# Side-chain swaps in a minibinder for HopF2

The target is the type III effector HopF2 from Gammaproteobacteria.

Target sequence: MRNLGLNSETPLYRTTDTSWRNVIAQVRNPDEDPRIDHLLTMAEEIYKASSTFRKRMNAVAGEGGVTIRIVPDSEIGHSFGHAATRPATRSIALTETTASNVQGSHYQSLNILLVELSNLSRANEIAEIRSSFQQGRIGQRRAAHNAERAEYGTIEDMVKYFTEARPVIESLGYGNPSMWYAAHDYGGGIVPTYRSFEDYYATALSRGHTDVHLNNYSRSYE

Starting binder sequence: MSSPWNGFPASSKEEMKMMVYGLIEWLEEVLAEAKAFGAPEEEIRHVEAELAHALRKKRELER

Computed backbone of the complex, before any changes:
């Protein structure tokens, strides 16, 4: 029986479940890829456990529909190319390699999805950076700087997700702190990988991540 | 926008110093670009504040 549209047995009064249903109604999987459905199932458990993630996802859904797709690795053509958020089209692309990472769990795929959803919750800020650059109001270096500031907000979100949803994250099989994004636990509790924006930014610049942003704003022919 | 990455923080005080030196040089370029674009004084001061923060970090690491 595939009568999914008429599920009267689902309690309509559970606030967290009802709130997630409003969120998930905005999330589109047009290719019907089951890997995206599985990731969203795990995200629902985090949504129930993390007030920060609820805030971010409610903001994402409140701004309109979101499309998530898995794309060939070549479509995201740079050395940090695991995924992309495109605020103008409200879309998230995960690479095939990211989506197919089943070694040890969906751990790396889930991290990447949470990061890109958090980035999408900043879509207005990101869109303003692009608009300012395209209108000639700022140069490529300032655009890259502003992009790293925005992404640091996502770094801070990830720390809060692991802190607030730790038991859920562990029960999903993601309990090894050495594989967490932007957070760790050395035995004394959860700490951020980066202690400040300056630490993050110095590291990102040194490791070439800021150059990815710079290149995003370097095409003068557009 | 950007792709996520999971870079490791500096493994030593000396490595962090070298990274911060690079950041300072970069922020000076950001500031020079903003001035060349005729950015409003408030935006110039914002970049200057970020540069000042990085310079304080440099002095702390050099102690």

All structures and effects here are computed predictions, evaluated where the proteins meet, rather than measurements.

## Helix 1 and the N-terminal loop

With the starting binder as the parent sequence, what does the swap W26Q in helix 1 do?

Result: Predicted affinity falls sharply. The binder's Trp26 lies against target residues Arg141, Tyr201, Leu205, Thr210 and Leu214, and hydrogen-bonds to Tyr201. The mutant cannot be placed reliably on the target. Glutamine can form hydrogen bonds but probably cannot replace the broad aromatic ring.

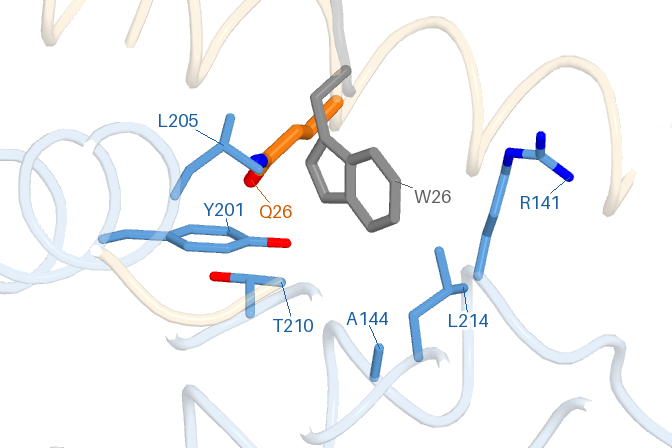
W26Q, with the old side chain gray, the new one orange, and target residues including Arg141, Tyr201 and Leu205 blue. These views use one predicted model apiece and draw its polar contacts as dashes; the description keeps to bonds found in a majority of the models.

How does the binder respond to E29R, also in helix 1?

Result: This swap is predicted to diminish binding greatly. The parent's Glu29 forms a salt bridge with target Arg141, whereas the mutant has no dependable bound structure. Reversing the charge likely turns attraction into repulsion.

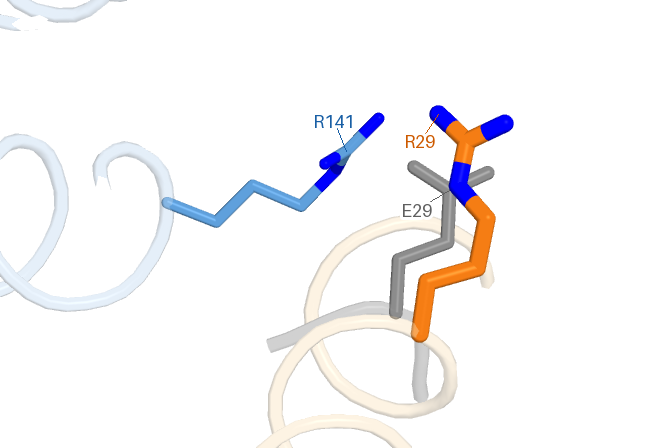
E29R beside target Arg141.

What follows from G7L in the binder's N-terminal loop?

Result: Predicted affinity increases, and this mutant becomes the parent sequence. Gly7 only grazes target Tyr194. Leu7 makes a backbone hydrogen bond to that residue and nestles against the target's Phe80, Tyr200, Ala204, Arg207 and His209. Covering this partly aromatic patch with a nonpolar side chain plausibly explains the gain. Nearby, binder Pro4 gains a backbone hydrogen bond to target Tyr181, and binder Asn6 bonds to the backbone of target Ser79.

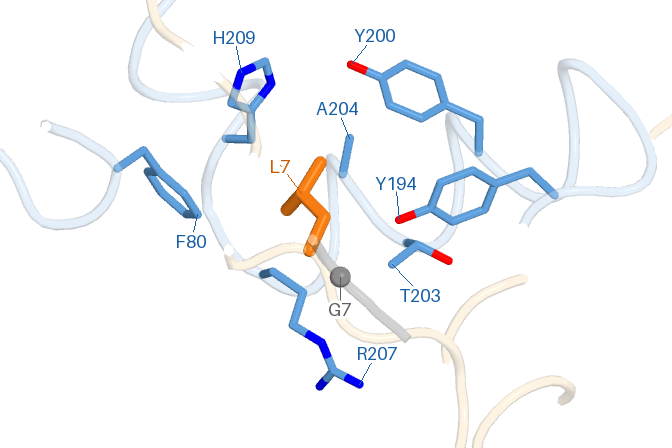
G7L among target residues including Phe80, Tyr194, Tyr200 and His209.

What happens when helix 1 receives L27Q/E29T?

Result: Predicted affinity decreases steeply. In the parent sequence, Leu27 rests on target Tyr201 and Glu29 pairs with target Arg141. The mutant yields no trustworthy complex. Losing the nonpolar contact, the charge or both could be responsible.

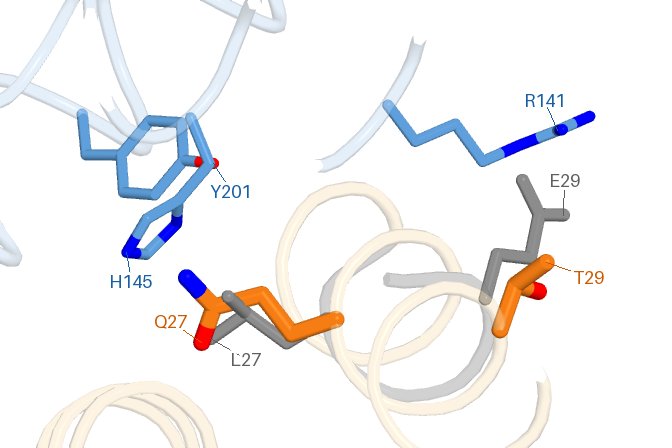
L27Q/E29T with target Arg141, His145 and Tyr201.

How does L7E/E29D, spanning the loop and helix 1, compare with the parent sequence?

Result: There is a large fall in predicted affinity, and the mutant's position on the target is uncertain. Glutamate would bring a charge to the patch that binder Leu7 covers, around target Phe80 and Tyr200. Asp29 keeps its charge but may be too short to pair well with target Arg141. Neither swap is tested alone.

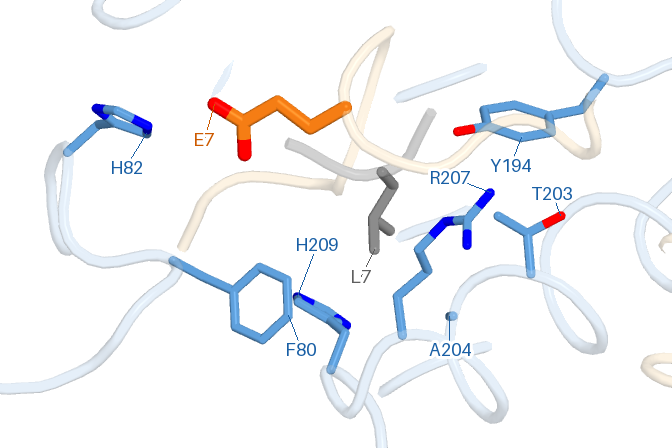
L7E near target residues including Phe80, Ala204 and Arg207.

What is the effect of F8G/L23K, again in the loop and helix 1?

Result: The pair is predicted to diminish binding severely, leaving no reliable binding arrangement. The parent's Leu23 sits against target Glu198, Tyr201, Ala202 and Leu205, where lysine's charge may be costly to bury. Binder Phe8 hydrogen-bonds to target Arg207 through its backbone. Glycine could do the same, but might loosen the loop.

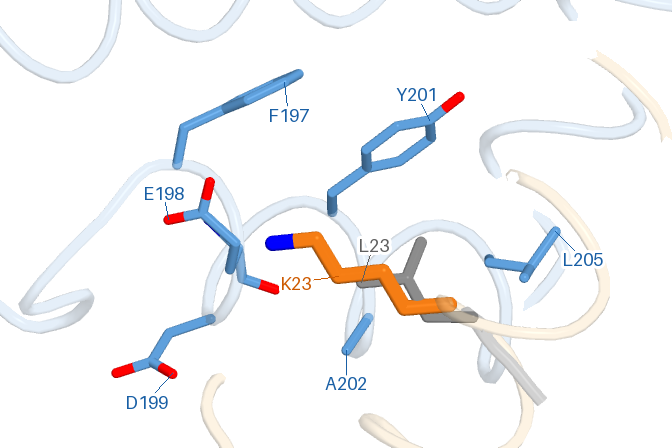
L23K facing target residues including Tyr201, Ala202 and Leu205.

## The N-terminal loop and helix 2

Does M1E, at the binder's N-terminus, alter predicted affinity?

Result: Predicted affinity is essentially unchanged, and the parent sequence stays. Met1 shares a backbone hydrogen bond with target Thr85 and contacts Asn119, Ile126 and Glu151. Glu1 merely brushes the target's Ala84, Thr85, Pro87 and Asn216, and binder Pro4 stops packing against target Tyr181. These contacts apparently contribute little overall.

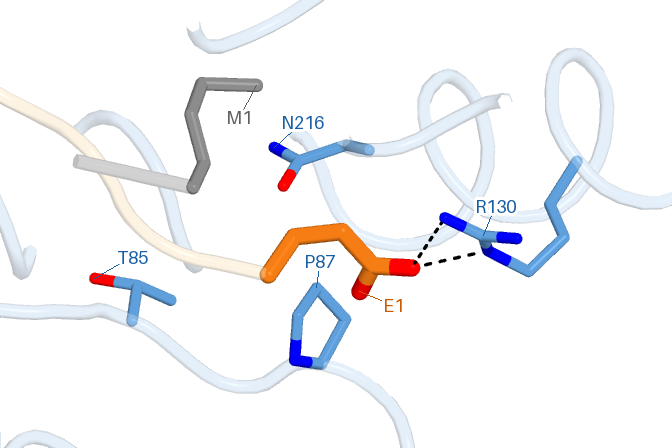
M1E with target Thr85, Pro87, Arg130 and Asn216.

How does the loop mutant P4A/A10Q fare?

Result: Predicted affinity decreases. Binder Pro4 lies against target Glu151, Tyr181 and His209. Ala4 instead meets target Ile112 and Val115, with backbone hydrogen bonds to His82 and Glu116. Binder Trp5 shifts from the target's His82 and Ile112 to its Tyr200, Ala204 and His209, while binder Asn6 loses its bond to target Ser79. Proline's rigidity may therefore organize the loop. Ala10 only skims target Arg207 and Gln10 makes no lasting contact, but that swap could still contribute.

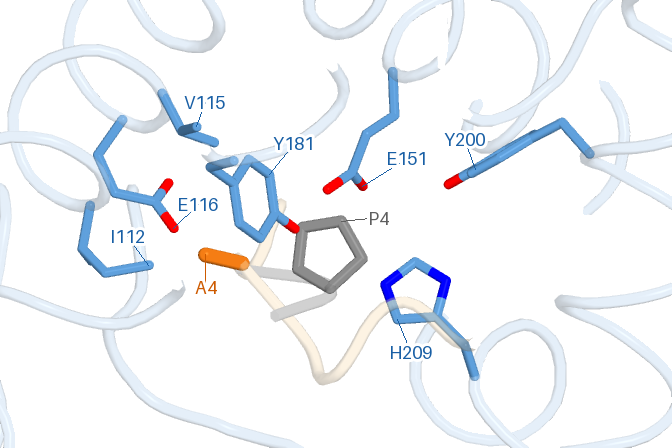
P4A amid target residues including Ile112, Glu116, Glu151 and Tyr181.

What does H53Q do in helix 2?

Result: The swap is predicted to diminish binding. Both His53 and Gln53 lean on target Glu198, so the contacts do not explain the difference.

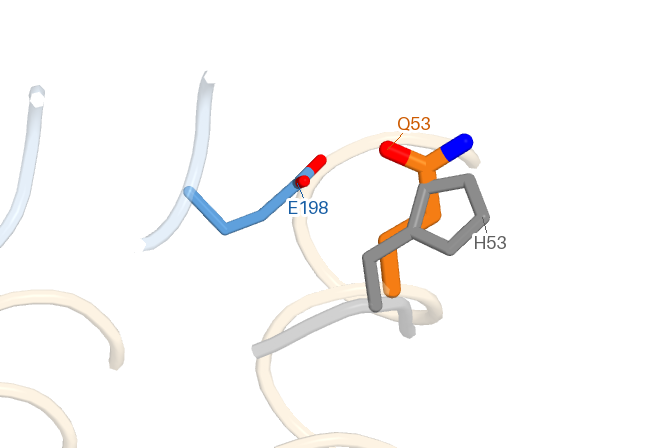
H53Q next to target Glu198.

Where does the loop mutant S3N rank?

Result: Predicted affinity holds about level, and the parent sequence keeps serine. Ser3 has only glancing contacts, including target Phe80, Ala83 and Glu116. Asn3 is similarly loose beside target Phe80, Gly81 and His82, suggesting that neither side chain anchors the loop.

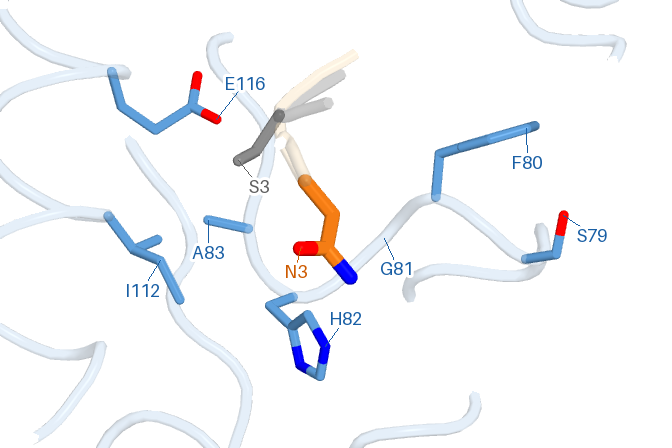
S3N near target residues including Phe80, Gly81 and His82.

## The helical face and the adjoining loop

What comes of S3A/L27F, in the loop and helix 1?

Result: Predicted affinity falls substantially. Ala3 gains a backbone hydrogen bond to target Glu116, and Phe27 contacts target Tyr201 as leucine does. Binder Phe37 also reaches target Arg137, but binder Val30 loses its packing against target Arg141, Arg142 and His145. The bulkier Phe27 may prop this part of helix 1 away from the target, although S3A cannot be ruled out.

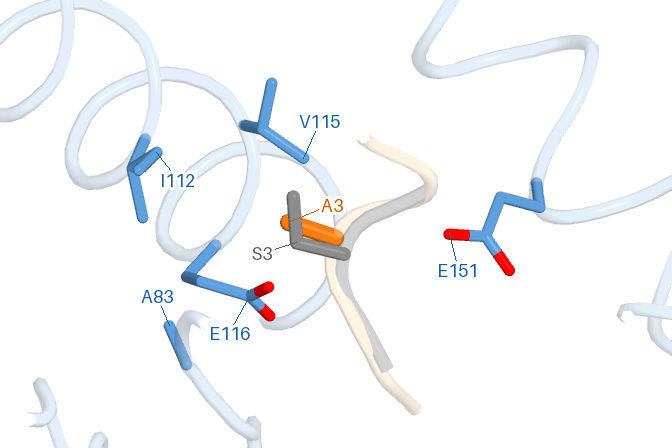
S3A with target residues including Ala83, Ile112 and Glu116.

How does A10D/L23S, another loop and helix 1 pairing, affect the binder?

Result: Predicted affinity decreases greatly, and no convincing complex emerges. Binder Ala10 hardly engages the target, making the loss of Leu23 the likelier cause. Small, polar serine would cover little of target Tyr201, Ala202 and Leu205. Both this mutant and the one carrying L23K fit a need for nonpolar bulk here, though neither isolates the position.

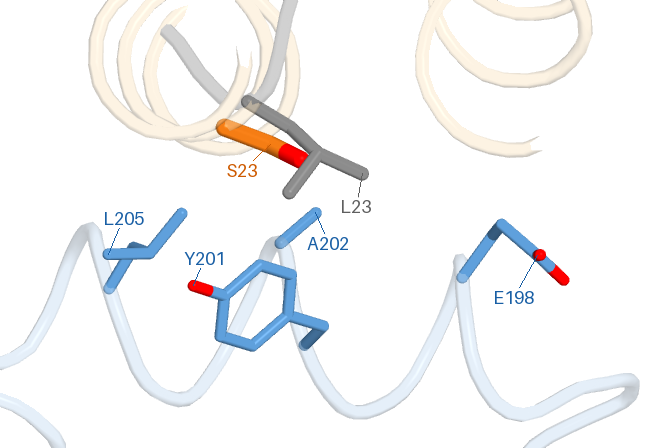
L23S opposite target Glu198, Tyr201, Ala202 and Leu205.

What does W26Y/E33L do within helix 1?

Result: Together, these swaps are predicted to diminish binding strongly, with the bound structure left unresolved. Tyrosine is aromatic but smaller than the parent's Trp26. Binder Glu33 forms a salt bridge with target Arg141 and hydrogen-bonds to the backbone of Arg141 and Arg142, which leucine's side chain cannot do. Either change could account for the decline.

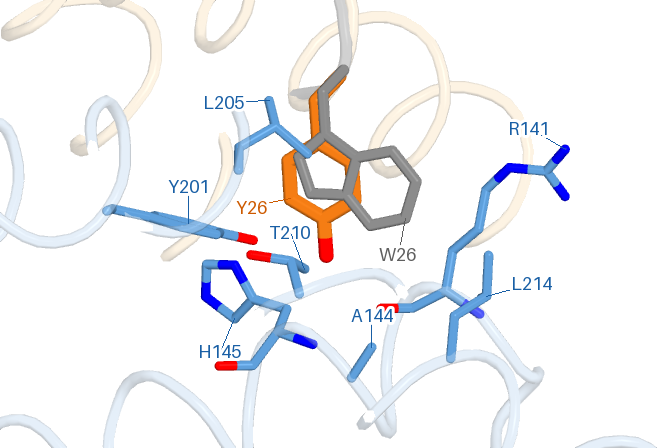
W26Y among target residues including Arg141, Tyr201 and Leu214.

What is the outcome of E43Y in helix 2?

Result: Predicted affinity falls far below the parent's. Binder Glu43 lies along target Arg142 and forms a salt bridge with it, while the mutant cannot be positioned with confidence. Tyrosine removes the charge and adds a ring that may fit poorly.

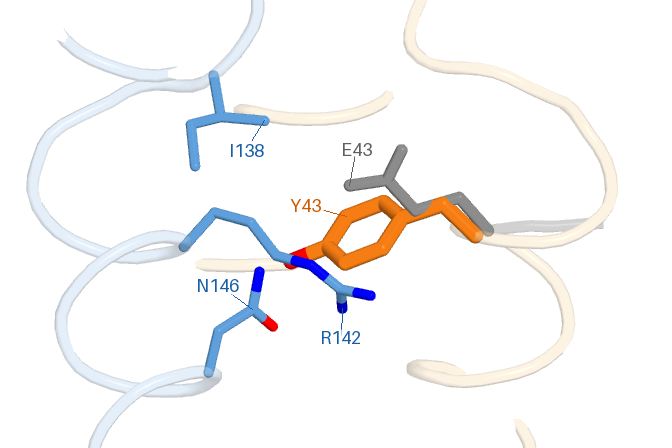
E43Y beside target Ile138, Arg142 and Asn146.

How does F8I/H46E, in the loop and helix 2, compare with the parent sequence?

Result: Predicted affinity rises sharply, and both swaps are carried forward. His46 scarcely reaches target Arg142, His145 and Arg149, whereas Glu46 forms salt bridges with the arginines and a hydrogen bond with His145. Ile8 retains the backbone hydrogen bond to target Arg207, though binder Pro9 loses its own. Matching this basic patch with an acid probably drives the gain, but the swaps are not tested separately.

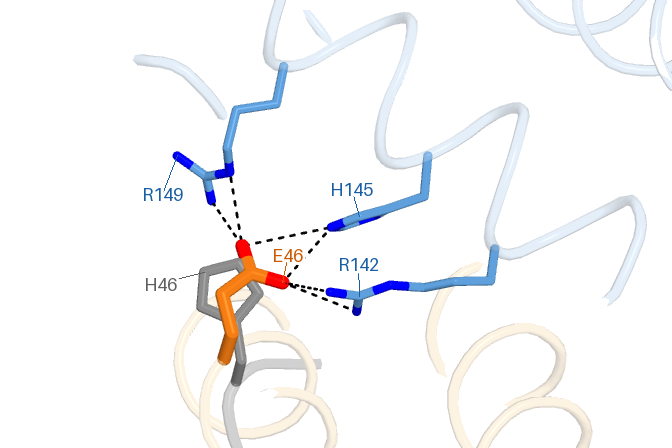
H46E with target Arg142, His145 and Arg149.

## The whole interface

The best design overall carries G7L/F8I/H46E. Its modelled interface is confident, and its predicted affinity is far above the starting binder's.

Final sequence: MSSPWNLIPASSKEEMKMMVYGLIEWLEEVLAEAKAFGAPEEEIREVEAELAHALRKKRELER

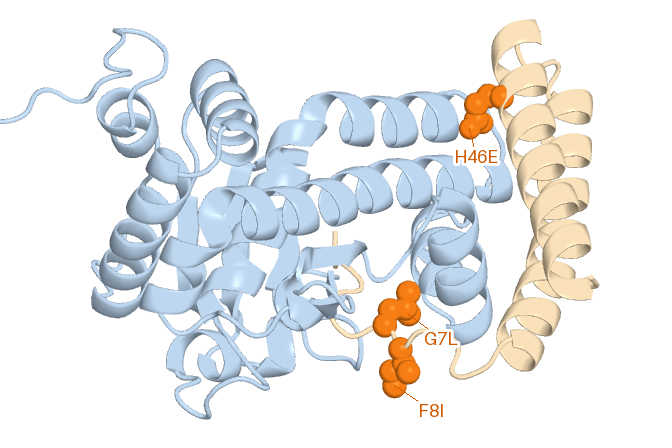
The final complex, with the target pale blue, the binder pale orange and the side chains changed by G7L/F8I/H46E as orange spheres.

The predictions favor a binder with a nonpolar core of contacts flanked by acids. On helix 1, Leu23, Trp26 and Leu27 cover the surface around target Tyr201 and Leu205, with binder Val30 seated alongside. In the loop, the models prefer nonpolar Leu7 against target Phe80 and Tyr200, probably supported by the binder's rigid Pro4.

The target's arginines appear best matched by glutamates: binder Glu29 and Glu33 at Arg141, Glu43 near Arg142, and Glu46 between Arg142 and Arg149. Binder positions 1 and 3 tolerate the single swaps tried, while position 53 favors histidine over glutamine. The predictions argue against removing or reversing those negative charges, placing polar side chains at the nonpolar contacts and, less certainly, adding bulk at position 27.